Side-chain changes in a minibinder against a Streptomyces winged helix-turn-helix protein

The target is a winged helix-turn-helix domain-containing protein from an unclassified Streptomyces, possibly just one domain of it: MPTLPRLPRYLTTSIARRLNCSQADYVEIDRSQPHWPQVAAEVRRRIAAGTYRPGERLPGTVTLAAEFDVSQSTASRALASLRADGLVYVVSGRGYFAAEAPSSNESTGQSHD

The starting binder had 72 residues: SRREAIIRLAEQQVSDFASMFLEAKANGDEETIELLKVNAYSNFYDKFPDASEEEIKLFSETLERKVKELLQ

The site comprised helical target residues (T61 to T63, Q72, S73, S76, L79, A80, R83), strand residues (V90, R94 to Y96) and loops (R57 to G60, S92, G93). The binder met it with helices 1 and 2. All structures and binding effects here came from computation, not experiment. Each variant was made from, and compared with, the best design so far, called the parent.

Y45F removed the hydroxyl from a helix 2 tyrosine that lay against target R57 and R94. The variant ranked about the same and was not kept. Phenylalanine touched both arginines too, suggesting that the hydroxyl added little.

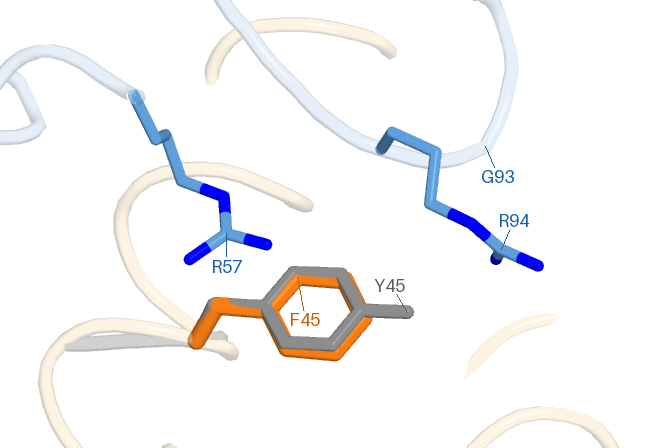
Y45F with target R57, G93 and R94, the old binder overlaid on the new pose; old side chains are gray, new ones orange and target residues blue. These views use one predicted model apiece and draw its polar contacts as dashes; only those that persist from model to model count as bonds in the text.

V38T changed a helix 2 valine that nestled against target V90, G95 and Y96. This was a poorer predicted binder. Threonine kept those neighbors, although binder D46 lost contact with target P59. The shape is similar, so the likely cost was putting a hydroxyl on a largely nonpolar patch.

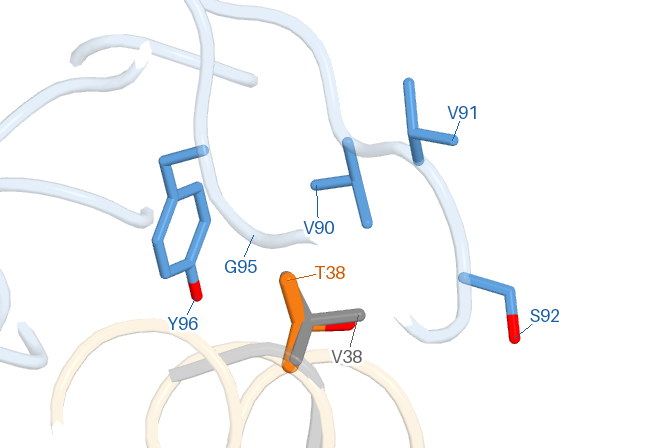
V38T with target V90, S92, G95 and Y96.

Y41F and S42G came together in helix 2, where Y41 rested on target G93 and R94 and S42 hydrogen-bonded to the backbone of target Y96. The pair ranked much higher and became the parent. F41 retained the tyrosine's contacts, while the G42 backbone bonded to target R57. Losing the serine side chain may have let the helix settle closer, though this variant alone could not separate the changes.

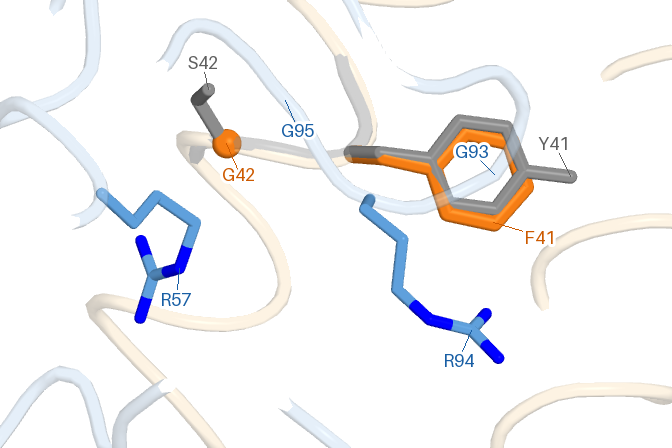
Y41F and S42G with target R57, G93, R94 and G95, the old binder overlaid on the new pose.

In helix 1, D16Y replaced an aspartate hydrogen-bonded to target Q72. It was predicted to be tolerated, without gain, so the parent stood. Tyrosine leaned on Q72 and bonded to its backbone, apparently an even trade.

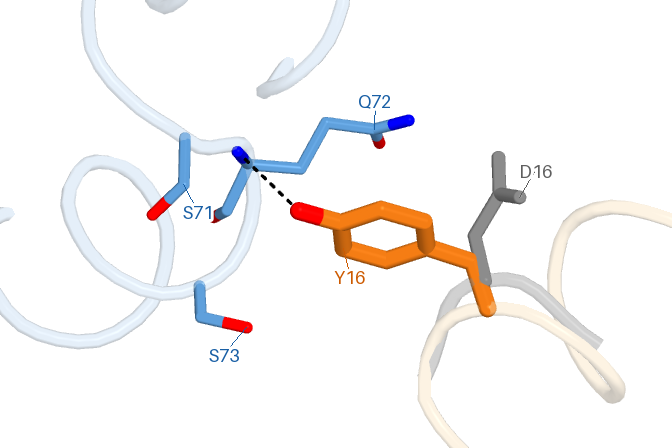
D16Y with target S71, Q72 and S73.

N39Y was paired with Y45L. Binder N39 had touched and hydrogen-bonded to target T61, and Y45 had contacted the target's R57 and R94. The variant ranked far lower, and no reliable binding pose emerged. Tyrosine may have been too bulky beside T61, or leucine a poor substitute for a flat ring.

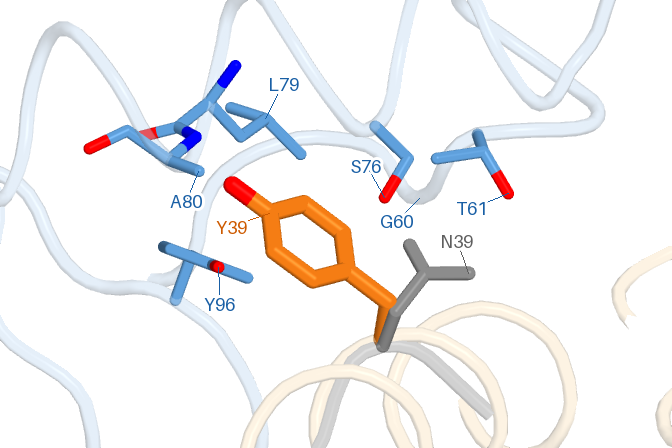
N39Y overlaid on the parent's pose, with target T61, S76, L79 and Y96.

E53D shortened a helix 3 glutamate that had no consistent contact with the target. The ranking held about level, and the change was dropped. Aspartate kept the charge and likewise found no stable partner.

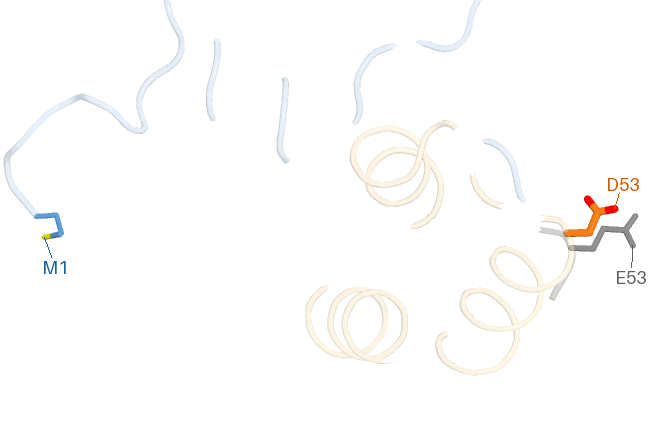
E53D with target M1.

N43R altered a helix 2 asparagine that sat against target G60 and V62, hydrogen-bonding to the T61 side chain and the backbone of T61 and V62. The change was predicted to be severely damaging, and the binder could no longer be placed with confidence. A compact amide suits exposed backbone at the start of a target helix, and long, positive arginine probably could not reproduce that fit.

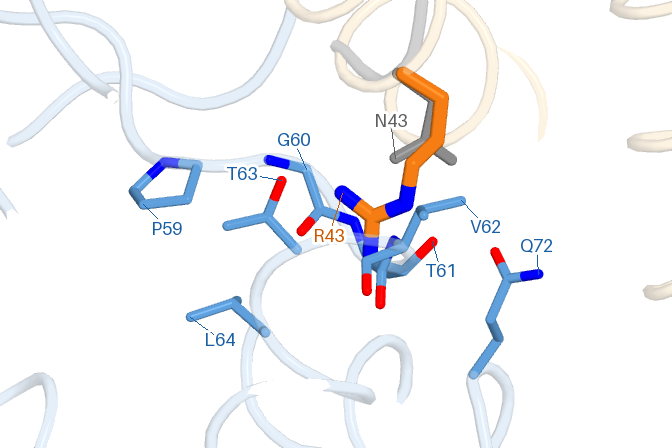
N43R overlaid on the parent's pose, with target G60, T61, V62 and T63.

L35Q and N43L changed both a helix 2 leucine touching target R83 and V90 and the asparagine bonded to target T61 and V62. This was a much poorer predicted binder, with no dependable pose. Leucine resembles asparagine in size but its side chain cannot hydrogen-bond, while glutamine made a hydrophobic contact polar. Either could have been responsible.

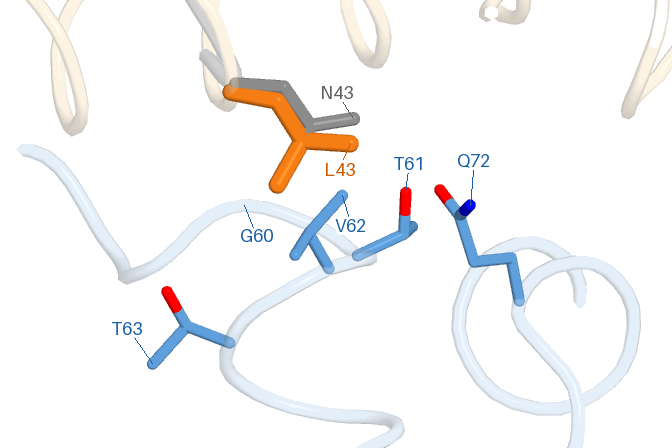
N43L overlaid on the parent's pose, with target G60, T61, V62 and Q72.

L36Y and V38N replaced a leucine that only grazed target S76 and the valine on target V90, G95 and Y96. Together they ranked worse. Y36 remained marginal, while N38 touched target V90 and S92 and bonded to the G93 backbone, leaving G95 and Y96. Binder N39 switched its hydrogen bond from target T61 to S76, and binder F17 lost S76. Polarity at 38 was a plausible cause, as with threonine, but was not isolated.

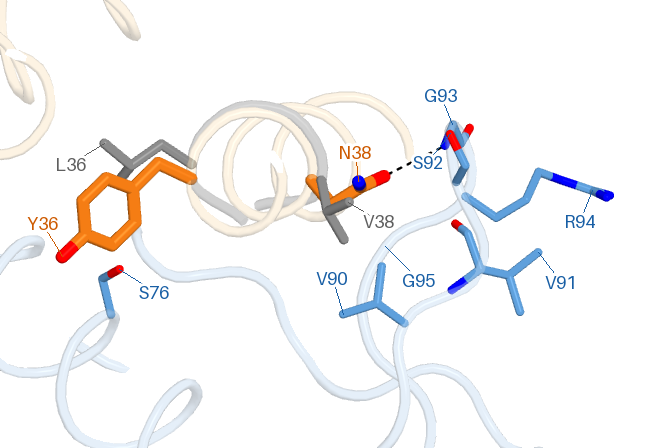
L36Y and V38N with target S76, V90, S92 and G93.

L35M, at the leucine against target R83 and V90, came with A51S, in a binder loop lacking any steady target contact. The variant ranked far lower. Methionine touched the same residues and serine stayed clear, so the contacts did not explain the drop, and neither change could be singled out.

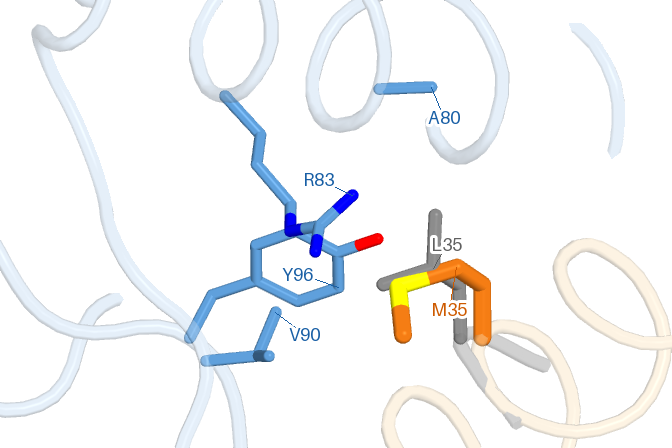
L35M with target A80, R83, V90 and Y96.

N39D put a negative charge on the binder residue that touched and hydrogen-bonded to target T61. It was expected to enhance affinity and was carried forward, joining F41 and G42 in the parent. D39 lay against target T61 and S76, now bonding to S76, and binder N43 gained a bond to target Q72. A carboxylate is a good acceptor for a serine hydroxyl, and its charge may also have suited this arginine-rich face.

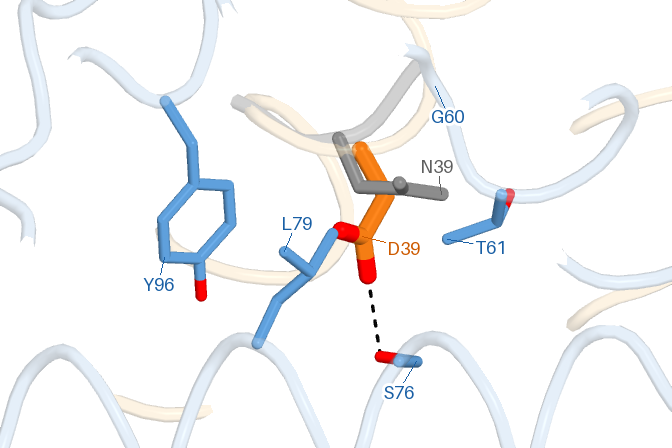
N39D with target T61, S76, L79 and Y96.

Y45H put a smaller ring where tyrosine met target R57 and R94. Its rank was essentially unchanged, and tyrosine stayed. Histidine kept both contacts and added hydrogen bonds, from its backbone to target R57 and to the backbone of target G93. As with phenylalanine, a flat ring against the arginines seemed sufficient.

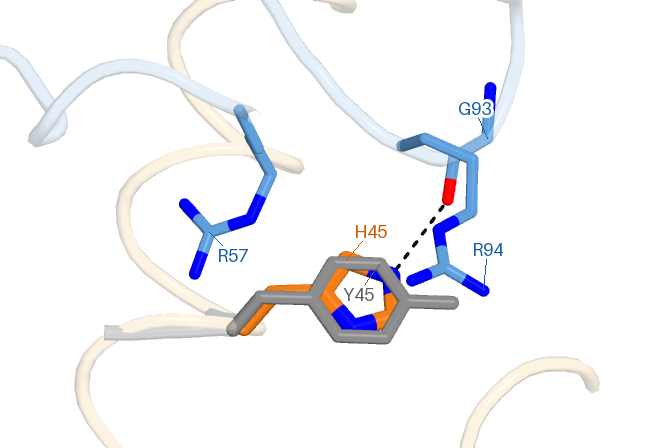
Y45H with target R57, G93 and R94.

F41Y restored the original tyrosine to the position resting on target G93 and R94. The reversal was predicted to be neutral, and the parent kept F41. Both rings made the same contacts, which pointed to S42G as the main source of the earlier large gain.

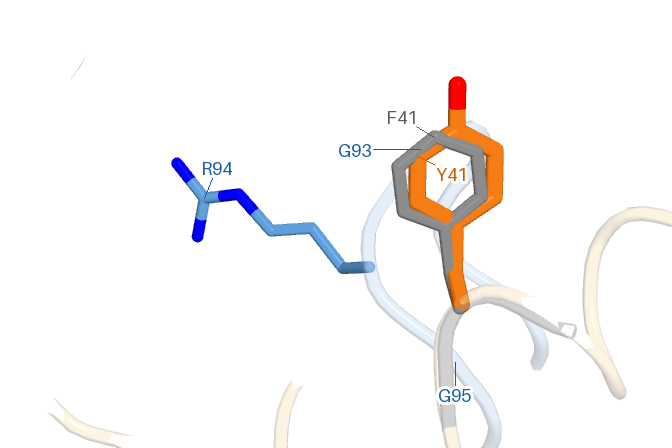
F41Y with target G93, R94 and G95.

D39R and G42Y enlarged the aspartate bonded to target S76 and the glycine whose backbone bonded to target R57. The combination was expected to reduce affinity sharply, and it yielded no trustworthy pose. Crowding at either position was plausible, as was the charge reversal at 39.

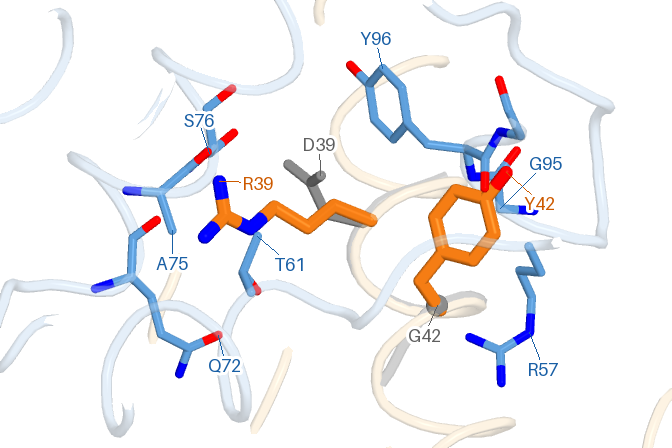
D39R and G42Y overlaid on the parent's pose, with target R57, T61, S76 and Y96.

V38L added one carbon to the valine on target V90, G95 and Y96. It ranked much worse, leaving the binding pose uncertain. Leucine is also hydrophobic, so its extra reach and different branching were the likely problem. Together with the polar variants, this suggested a snug, nonpolar space.

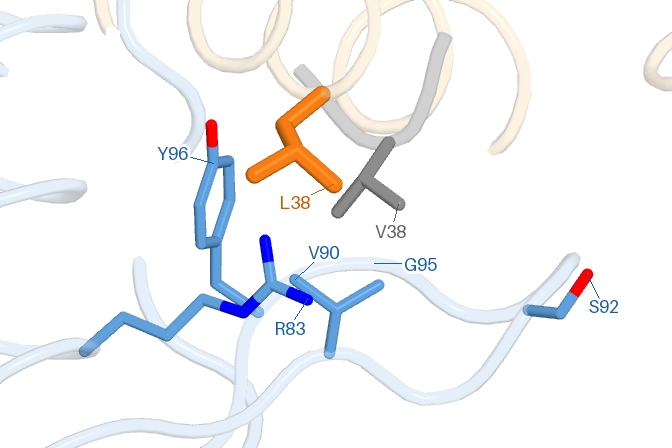
V38L overlaid on the parent's pose, with target V90, S92, G95 and Y96.

D46S replaced a helix 2 aspartate that, in this parent, formed a salt bridge with target R57 and hydrogen bonds to target T63 and the G60 backbone. Serine was predicted to be highly damaging, and no convincing pose was found. Being shorter and neutral, it could not form the salt bridge and probably could not span the other partners.

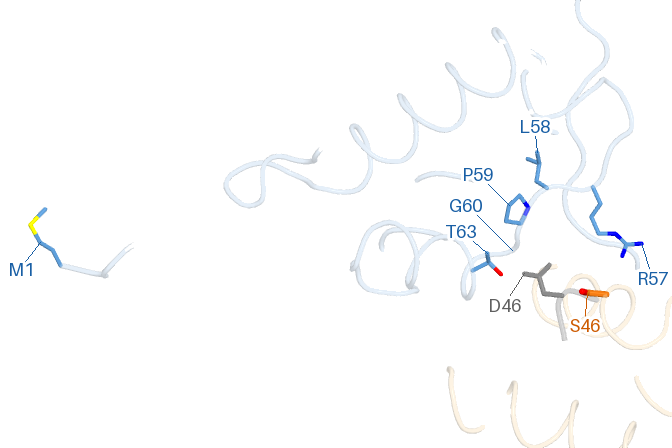
D46S overlaid on the parent's pose, with target R57, G60 and T63.

Q13S trimmed a helix 1 glutamine that just brushed target V62 and Q72. It ranked alongside the parent and was not adopted. Serine made no lasting contact, and binder D46 picked up one with target P59. The glutamine had apparently contributed little.

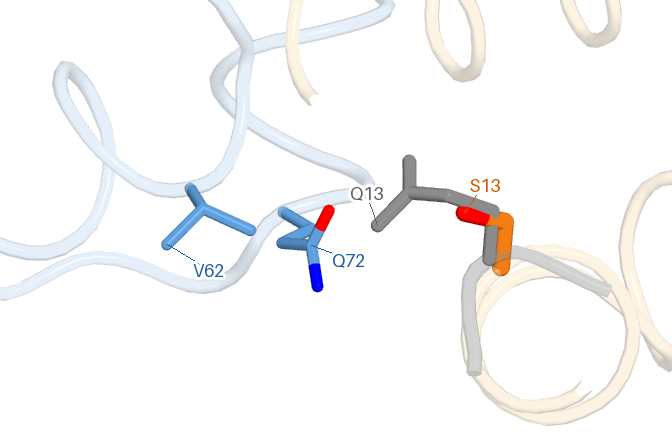
Q13S with target V62 and Q72.

The best design overall carried N39D, Y41F and S42G, ranked far higher than the start and had a confidently predicted interface: SRREAIIRLAEQQVSDFASMFLEAKANGDEETIELLKVDAFGNFYDKFPDASEEEIKLFSETLERKVKELLQ

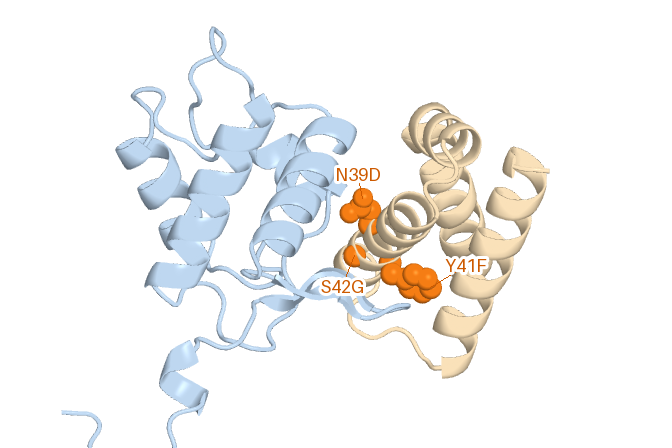
The final complex, with the target pale blue, the binder pale orange and side chains that differ from the start as orange spheres.

For this target, the predictions favor a helix 2 with small, precisely matched residues at its center. That means valine at 38 against target V90, G95 and Y96, aspartate at 39 beside target T61 and S76, and glycine at 42 near target R57. Asparagine at 43 satisfies the backbone of target T61 and V62, and aspartate at 46 links target R57, G60 and T63. Leucine at 35 is the safest choice, although its replacements were only tried in pairs.

Positions 41 and 45 accepted every aromatic ring tried against the target's arginines, and 13, 16 and 53 each tolerated the one change made. Binder F17, M20 and E31 contacted the target but were never varied. The predictions argue against a polar or larger residue at 38, losing the amide at 43 or the charge at 46 and, on paired evidence only, bulk at 39 or 42. Extra hydrogen bonds did not by themselves earn a better rank.